The target was a sigma24-like protein, a specialized sigma subunit of DNA-directed RNA polymerase: MKQNREQLIKCACLGDTHALNQLLLVCQPDIRRFARQTCSTTEDVEDAVQFTLWQLHKKIGTLKTISSFTSWLFRIIERECYRLFKVRQSKNIETRADIDKLSASSADIDLKIDLTNAIISLPLIYRQVLILRDIQEYSTPEVAEKLGITVEAVKSRLHRARLMVKEKIN

The starting design was a 70-residue minibinder: MIIVKTKHGTVYLVKNENGKYRVYFEENKDAEEDDGYQIFQLLAIALNGVILDSEEQVEKLIKNIKKNLS

Modelled complex:
Amino acid sequence: MKQNREQLIKCACLGDTHALNQLLLVCQPDIRRFARQTCSTTEDVEDAVQFTLWQLHKKIGTLKTISSFTSWLFRIIERECYRLFKVRQSKNIETRADIDKLSASSADIDLKIDLTNAIISLPLIYRQVLILRDIQEYSTPEVAEKLGITVEAVKSRLHRARLMVKEKIN
Amino acid sequence: MIIVKTKHGTVYLVKNENGKYRVYFEENKDAEEDDGYQIFQLLAIALNGVILDSEEQVEKLIKNIKKNLS
Repeated sequence: MKQNREQLIKCACLGDTHALNQLLLVCQPDIRRFARQTCSTTEDVEDAVQFTLWQLHKKIGTLKTISSFTSWLFRIIERECYRLFKVRQSKNIETRADIDKLSASSADIDLKIDLTNAIISLPLIYRQVLILRDIQEYSTPEVAEKLGITVEAVKSRLHRARLMVKEKIN
Repeated sequence: MIIVKTKHGTVYLVKNENGKYRVYFEENKDAEEDDGYQIFQLLAIALNGVILDSEEQVEKLIKNIKKNLS
């Protein structure tokens, strides 16, 4: 799979339009996936995808090394997502502010940040048990097996870890 | 956009139309499952997709990531 894509990139850089068309098709899922993770709205995702495909078509011949293709591509997506975000701020500020208010909770976010900081600050033996049990939701026997300790030790450390987090949050 | 790369994954902070940052976590599936992996998983489960309300929250998160995952 990687070797086939490298051949497509090489041929596309040399002006092979069939290779370029195949490259655009092969890259589209990765472009869309990264755009969904990078852009702030569904509309921006589709716009960033189309812009990125167009830039790939227009500028693939300027690529200096094949190994830089992926980073070059993601840089295009990142820049376009940022540009679309800036443009949207100037056009629809009131509408987006209302949507953000409906989806956001400041008190909940501050608590989430404080909780994660408290957990990270615990000594390792307590942090490990707490994360495995309360965050990743492994059972007490599974945690015991993963850490090579007894079920009783898991229960004892978990109890202590929970108290330590409660004290830090207070 | 702010990008913080770590051994265990990459954290993206994308500014929305209101000037607030939405945070995304992209796991490095090839990284070792050490203590840093557990910390990355904690942050991702708690905060992925969350809109941060202030620059203080952004600074606090970035500082915590760099301290514990660098």

The site was a helical surface of the target, with hydrophobic I109, I113, I119, I120, L124, I131 and I135 interspersed with polar residues such as D110, T116, N117 and R127. The binder met it mainly through helices 1 and 2 and strand 4. All structures and outcomes here come from computation, and no affinity was measured. Each step altered only the binder and was compared with the incumbent, the best design up to that point.

The first step, Q38L+Q41K, was predicted to improve binding. In helix 1, Q38 had touched only target I131, whereas leucine also reached Q128 and L132. K41 lay against target Q136, which the glutamine had only grazed, while binder L43 lost target I120 as the pose shifted. Better coverage of a hydrophobic patch by L38 plausibly helped, although the substitutions were not separated. Both were carried forward.

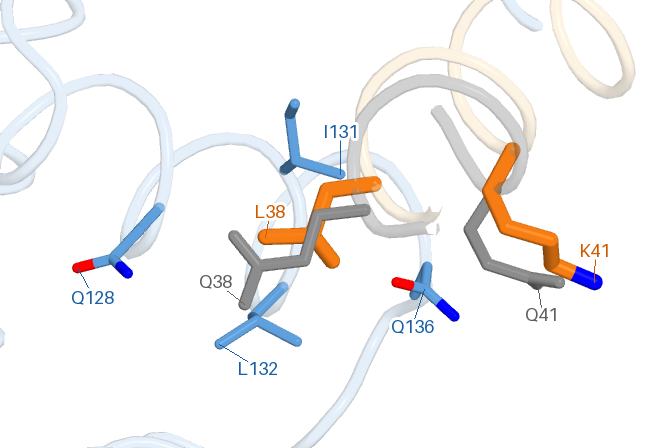
Q38L+Q41K beside target Q128, I131, L132 and Q136, with old side chains in gray, new ones in orange and target residues in blue. Dashes in these pictures mark polar contacts in a single prediction; the description keeps to bonds found in a majority of the models.

With L47M+L52M, predicted binding was essentially unchanged. M47 in helix 1 rested on target K112 as leucine had, M52 in strand 4 made fuller contact with I109, and binder V50 gained K112. These exchanges preserved hydrophobic character and approximate size, which may explain their tolerance. The incumbent stayed.

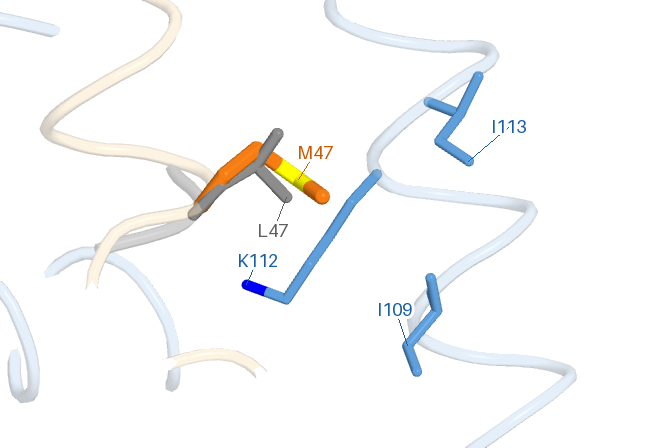
L47M near target I109, K112 and I113, with the old binder overlaid on the new pose.

L47A+Q57F was predicted to impair binding severely and was dropped. L47 had leaned on target K112, and Q57 in helix 2 had contacted I109 and I113 while hydrogen-bonding to D110. Alanine has little reach and phenylalanine cannot supply that hydrogen bond, but the variant had no reliable pose from which to judge either loss.

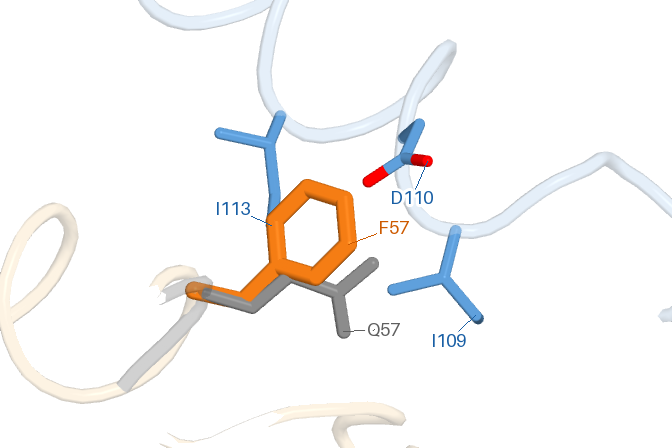
Q57F near target I109, D110 and I113, with the variant placed on the earlier pose.

N64F was also computed to be highly unfavorable and was discarded. The asparagine in helix 2 had hydrogen-bonded to target N117, and with phenylalanine no dependable complex emerged. A bulky ring without a donor or acceptor probably suited this polar spot poorly.

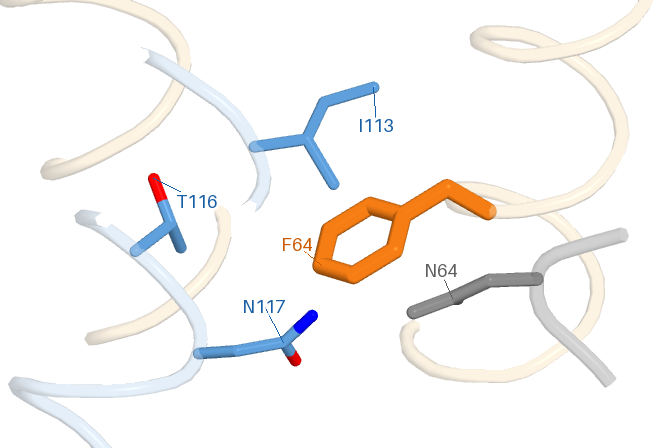
N64F beside target I113, T116 and N117.

The A46I+D53E variant was predicted to bind more tightly and became the incumbent. A46 in helix 1 had scarcely reached the target, but isoleucine settled against K112 and T116, and neighboring binder I45 gained Q136. In the loop, D53 had brushed target I109, whereas E53 held no stable contact. The contacts suggested that isoleucine filled an underpacked space, though it was not tested alone.

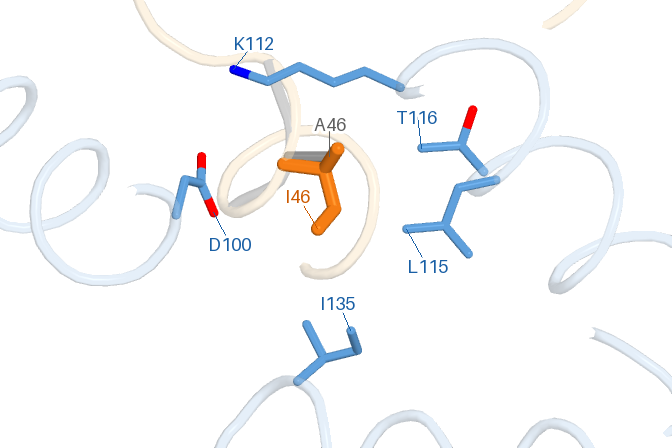
A46I among target D100, K112, L115, T116 and I135, with the old binder overlaid.

Predicted binding fell sharply with L42F+I46A, so the incumbent stood. F42, in the middle of helix 1, touched the same target residues as leucine: T116, I119, I120, I131 and I135. Alanine at 46 withdrew from K112 and T116, and binder K41 lost Q136. New contacts from binder Y12 and R22 to target F74 and E78 did not compensate. The ring may have fitted poorly, the gap at 46 may have been costly, or both.

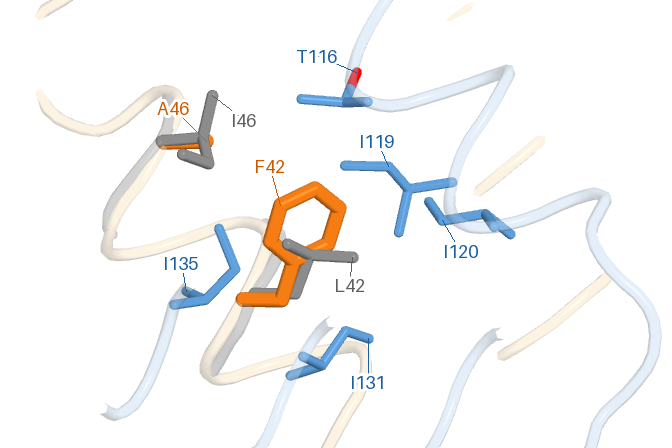
L42F+I46A with target T116, I119, I120, I131 and I135, and the old binder overlaid.

I45R left predicted binding about the same and was not adopted. Isoleucine in helix 1 had rested on target I135 and Q136. Arginine kept I135, hydrogen-bonded to its backbone and formed a salt bridge with E137, but gave up Q136. The polar gains may have merely offset the lost packing and the cost of desolvating a charge.

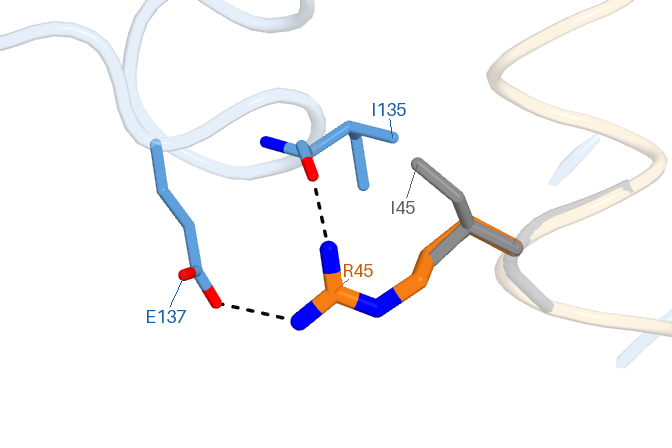
I45R beside target I135 and E137, with the old binder overlaid.

L52K was predicted to weaken binding greatly and was rejected. Leucine in strand 4 had only skimmed target I109, so direct contact hardly explained the effect, and the variant could not be placed with confidence. Since methionine had been tolerated, a charge may have been unwelcome near I109 or disruptive to the binder's own packing.

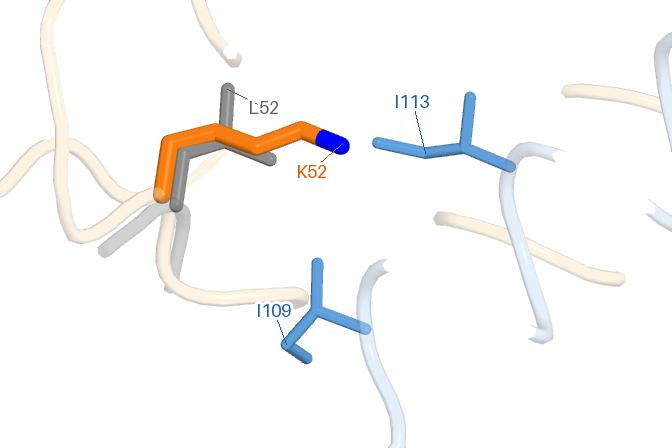
L52K near target I109 and I113, with the variant placed on the earlier pose.

The D35N variant was predicted to bind more weakly, and aspartate was retained. In helix 1, asparagine still touched target L124 but lost the salt bridge to R127. Because the two side chains are nearly the same shape, the missing negative charge was the likely cause.

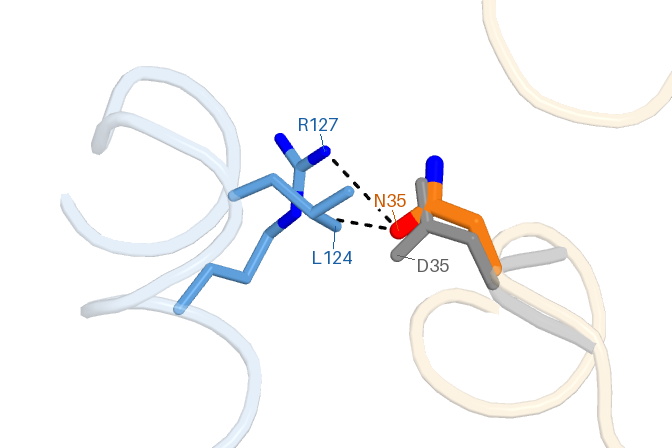
D35N beside target L124 and R127, with the old binder overlaid.

For Y24L, predicted binding was effectively unchanged. Tyrosine in strand 3 had made no consistent target contact, while leucine touched target W54 in a shifted pose. That contact, outside the main site, brought no evident benefit, and the incumbent remained.

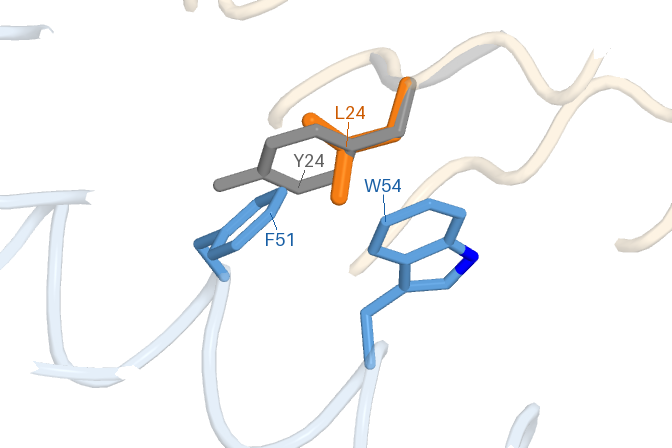
Y24L near target F51 and W54, with the old binder overlaid.

I3F+E27K was computed to be unfavorable and was set aside. Neither position, in strands 1 and 3 respectively, engaged the target steadily before or after. The pose moved and binder E53 picked up target I109, but the contacts did not explain the decline.

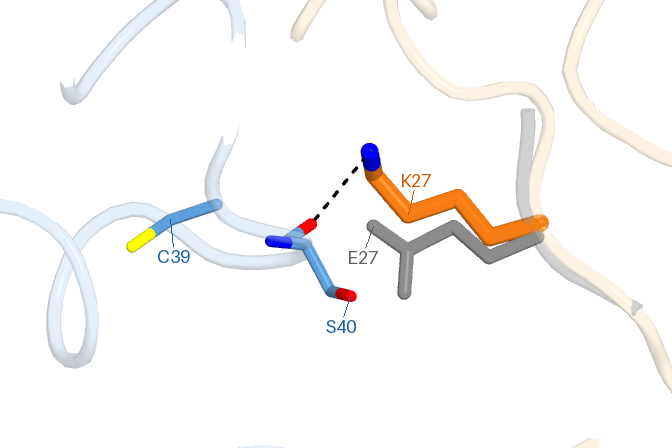
E27K near target C39 and S40, with the old binder overlaid.

E17K+E27L likewise reduced predicted binding and was not kept. Loop residue 17 and strand residue 27 had no lasting target contacts in either form. This step and the previous one both removed E27 and made the binder more positive, so an indirect effect on fold or electrostatics was possible but unproven.

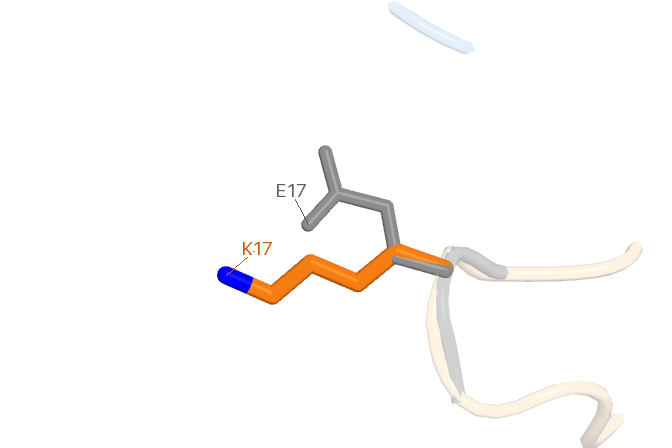
E17K with the old binder overlaid and no target residue close enough to draw.

L38A+Q57D was predicted to impair binding substantially, leaving the incumbent in place. Alanine retained target I131 but lost Q128 and L132. Aspartate at 57 kept I113, lost I109 and replaced the hydrogen bond to D110 with a close approach of like charges. Reduced packing and repulsion were both credible causes, and their shares could not be separated.

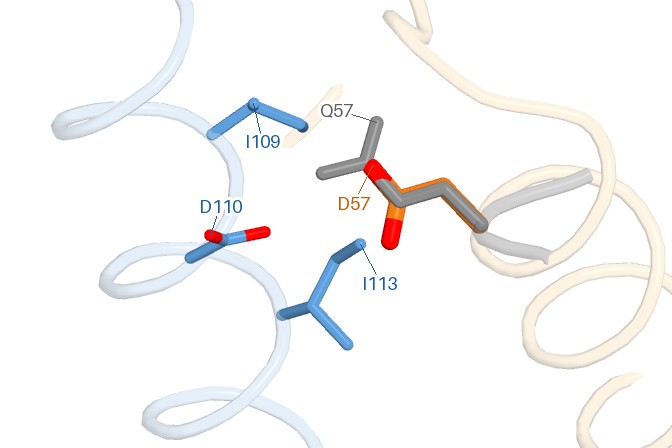
Q57D beside target I109, D110 and I113, with the old binder overlaid.

D35E+K41Y was predicted to bind much more weakly and was discarded. E35 preserved the contact with target L124 and the salt bridge to R127, while Y41 touched I135 as well as Q136. In the shifted pose, binder I46 gained L115, but L38 lost L132 and I45 lost Q136. One or both larger side chains may have unseated helix 1.

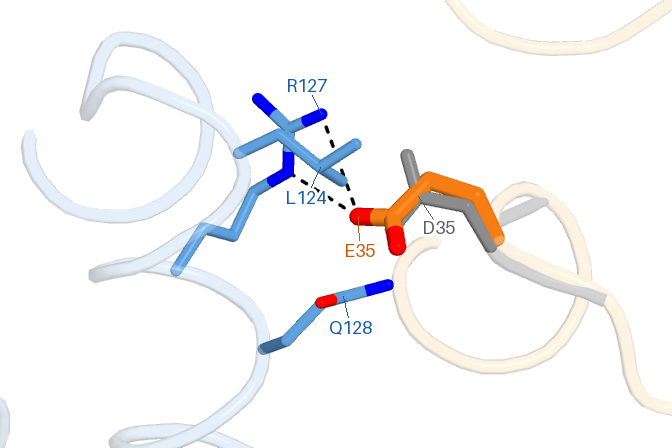
D35E beside target L124, R127 and Q128, with the old binder overlaid.

With N64H, predicted binding was improved, and the variant became the incumbent. Where asparagine had hydrogen-bonded only to target N117, histidine bonded to both T116 and N117 and packed against I113 and N117. Binder L52 also closed onto I109, and K60 formed a salt bridge with D110. Imidazole offers a flat packing surface together with polar nitrogens, which probably explains why it suited a position where phenylalanine had not.

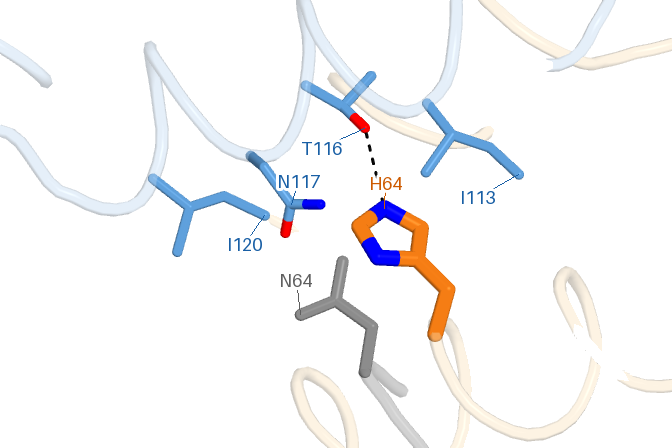
N64H among target I113, T116, N117 and I120.

L42V+H64Q was computed to be strongly unfavorable and was dropped. The shorter valine kept target I119, I131 and I135 but no longer reached T116 or I120. Glutamine preserved the hydrogen bonds of histidine but lost I113. The pose shifted, trading contacts made by binder V50, L52 and K60 for others by L43, L47 and Q57. Thinner packing at either substituted position could have been responsible.

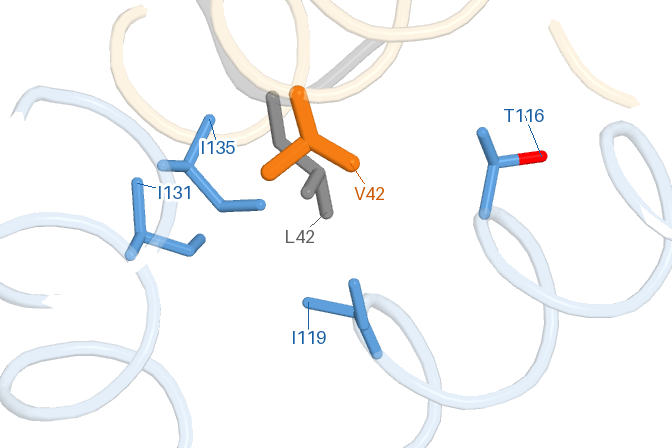
L42V among target T116, I119, I131 and I135, with the old binder overlaid.

D35E alone made no appreciable difference to predicted binding, so D35 stayed. Glutamate maintained the contact with target L124 and the salt bridge to R127, suggesting that charge mattered more than length. This also pointed to K41Y as the likelier liability in the earlier pair, although the incumbent had since acquired H64.

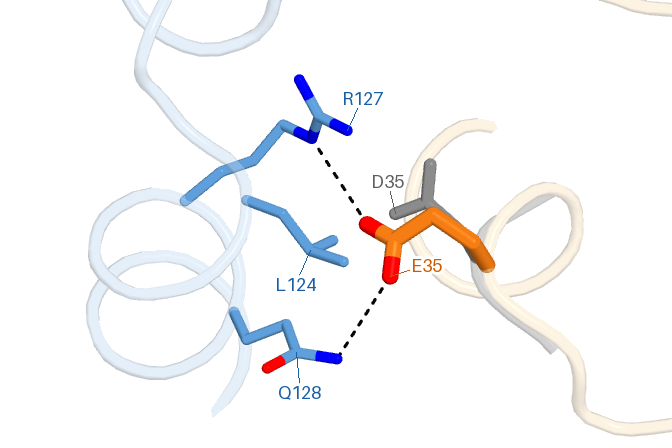
D35E near target L124, R127 and Q128, with the old binder overlaid.

D35N+L38E was predicted to impair binding and was not carried forward. N35 made no persistent target contact, and E38 took over the salt bridge to R127 while still touching Q128 and I131. However, position 38 lost L132, and binder K41 lost Q136. Moving the acid along the helix did not rescue D35N, perhaps because it put a charge on the patch that leucine had covered.

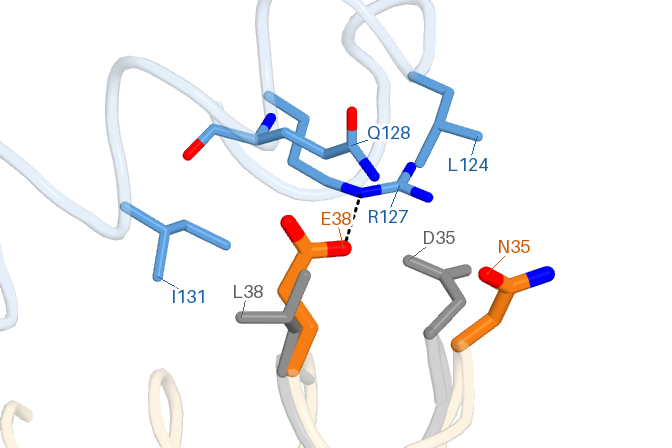
D35N+L38E beside target L124, R127, Q128 and I131, with the old binder overlaid.

Predicted binding was greatly reduced by K41Q+L42Y, and the incumbent held. K41 had rested on target Q136 and L42 in the central hydrophobic patch, but the variant yielded no trustworthy pose. Glutamine at 41 had been compatible with a pose in the starting design, so suspicion fell mainly on the bulk and hydroxyl of tyrosine, without proof.

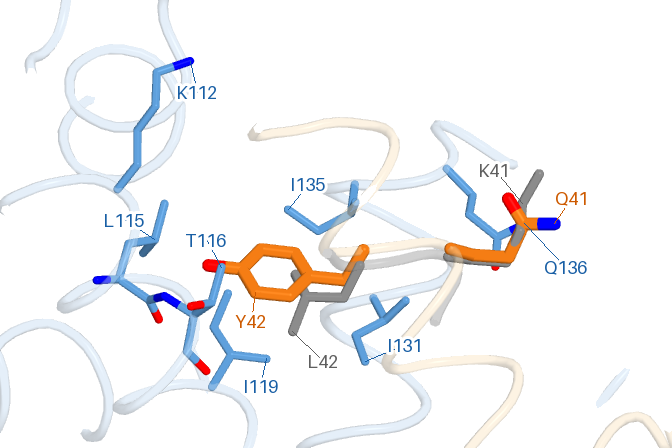
K41Q+L42Y near target K112, L115, T116, I119, I131, I135 and Q136, with the variant placed on the earlier pose.

The best design overall carried Q38L+Q41K+A46I+D53E+N64H. It was predicted to bind much more tightly than the starting design, with a confidently modelled interface.

Its sequence was: MIIVKTKHGTVYLVKNENGKYRVYFEENKDAEEDDGYLIFKLLAIILNGVILESEEQVEKLIKHIKKNLS

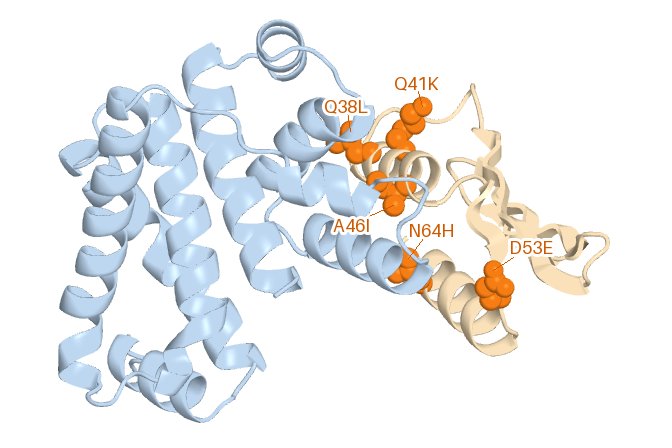
The final complex, with the target in pale blue, the binder in pale orange and side chains that differ from the start as orange spheres.

Against this target, the predictions favored an aliphatic face on helix 1. Binder L42 sat at its center, against target T116, I119, I120, I131 and I135, with L38 covering Q128, I131 and L132, and I46 meeting K112 and T116. At the edges, they favored an acid at binder position 35 for target R127, lysine at 41 beside Q136, and an uncharged hydrophobic residue at 52 near I109, while 45 accepted isoleucine or arginine. On helix 2, histidine at 64 combined packing on target I113 with hydrogen bonds to T116 and N117, and K60 paired with D110.

The clearest things to avoid were phenylalanine at 64, lysine at 52 and loss of the charge at 35. Evidence from paired substitutions also argued, less directly, against aromatics or valine at 42, tyrosine at 41, alanine at 38, 46 or 47, glutamate at 38, aspartate or phenylalanine at 57, and replacing E27. Extra contacts outside the main site brought no predicted gain.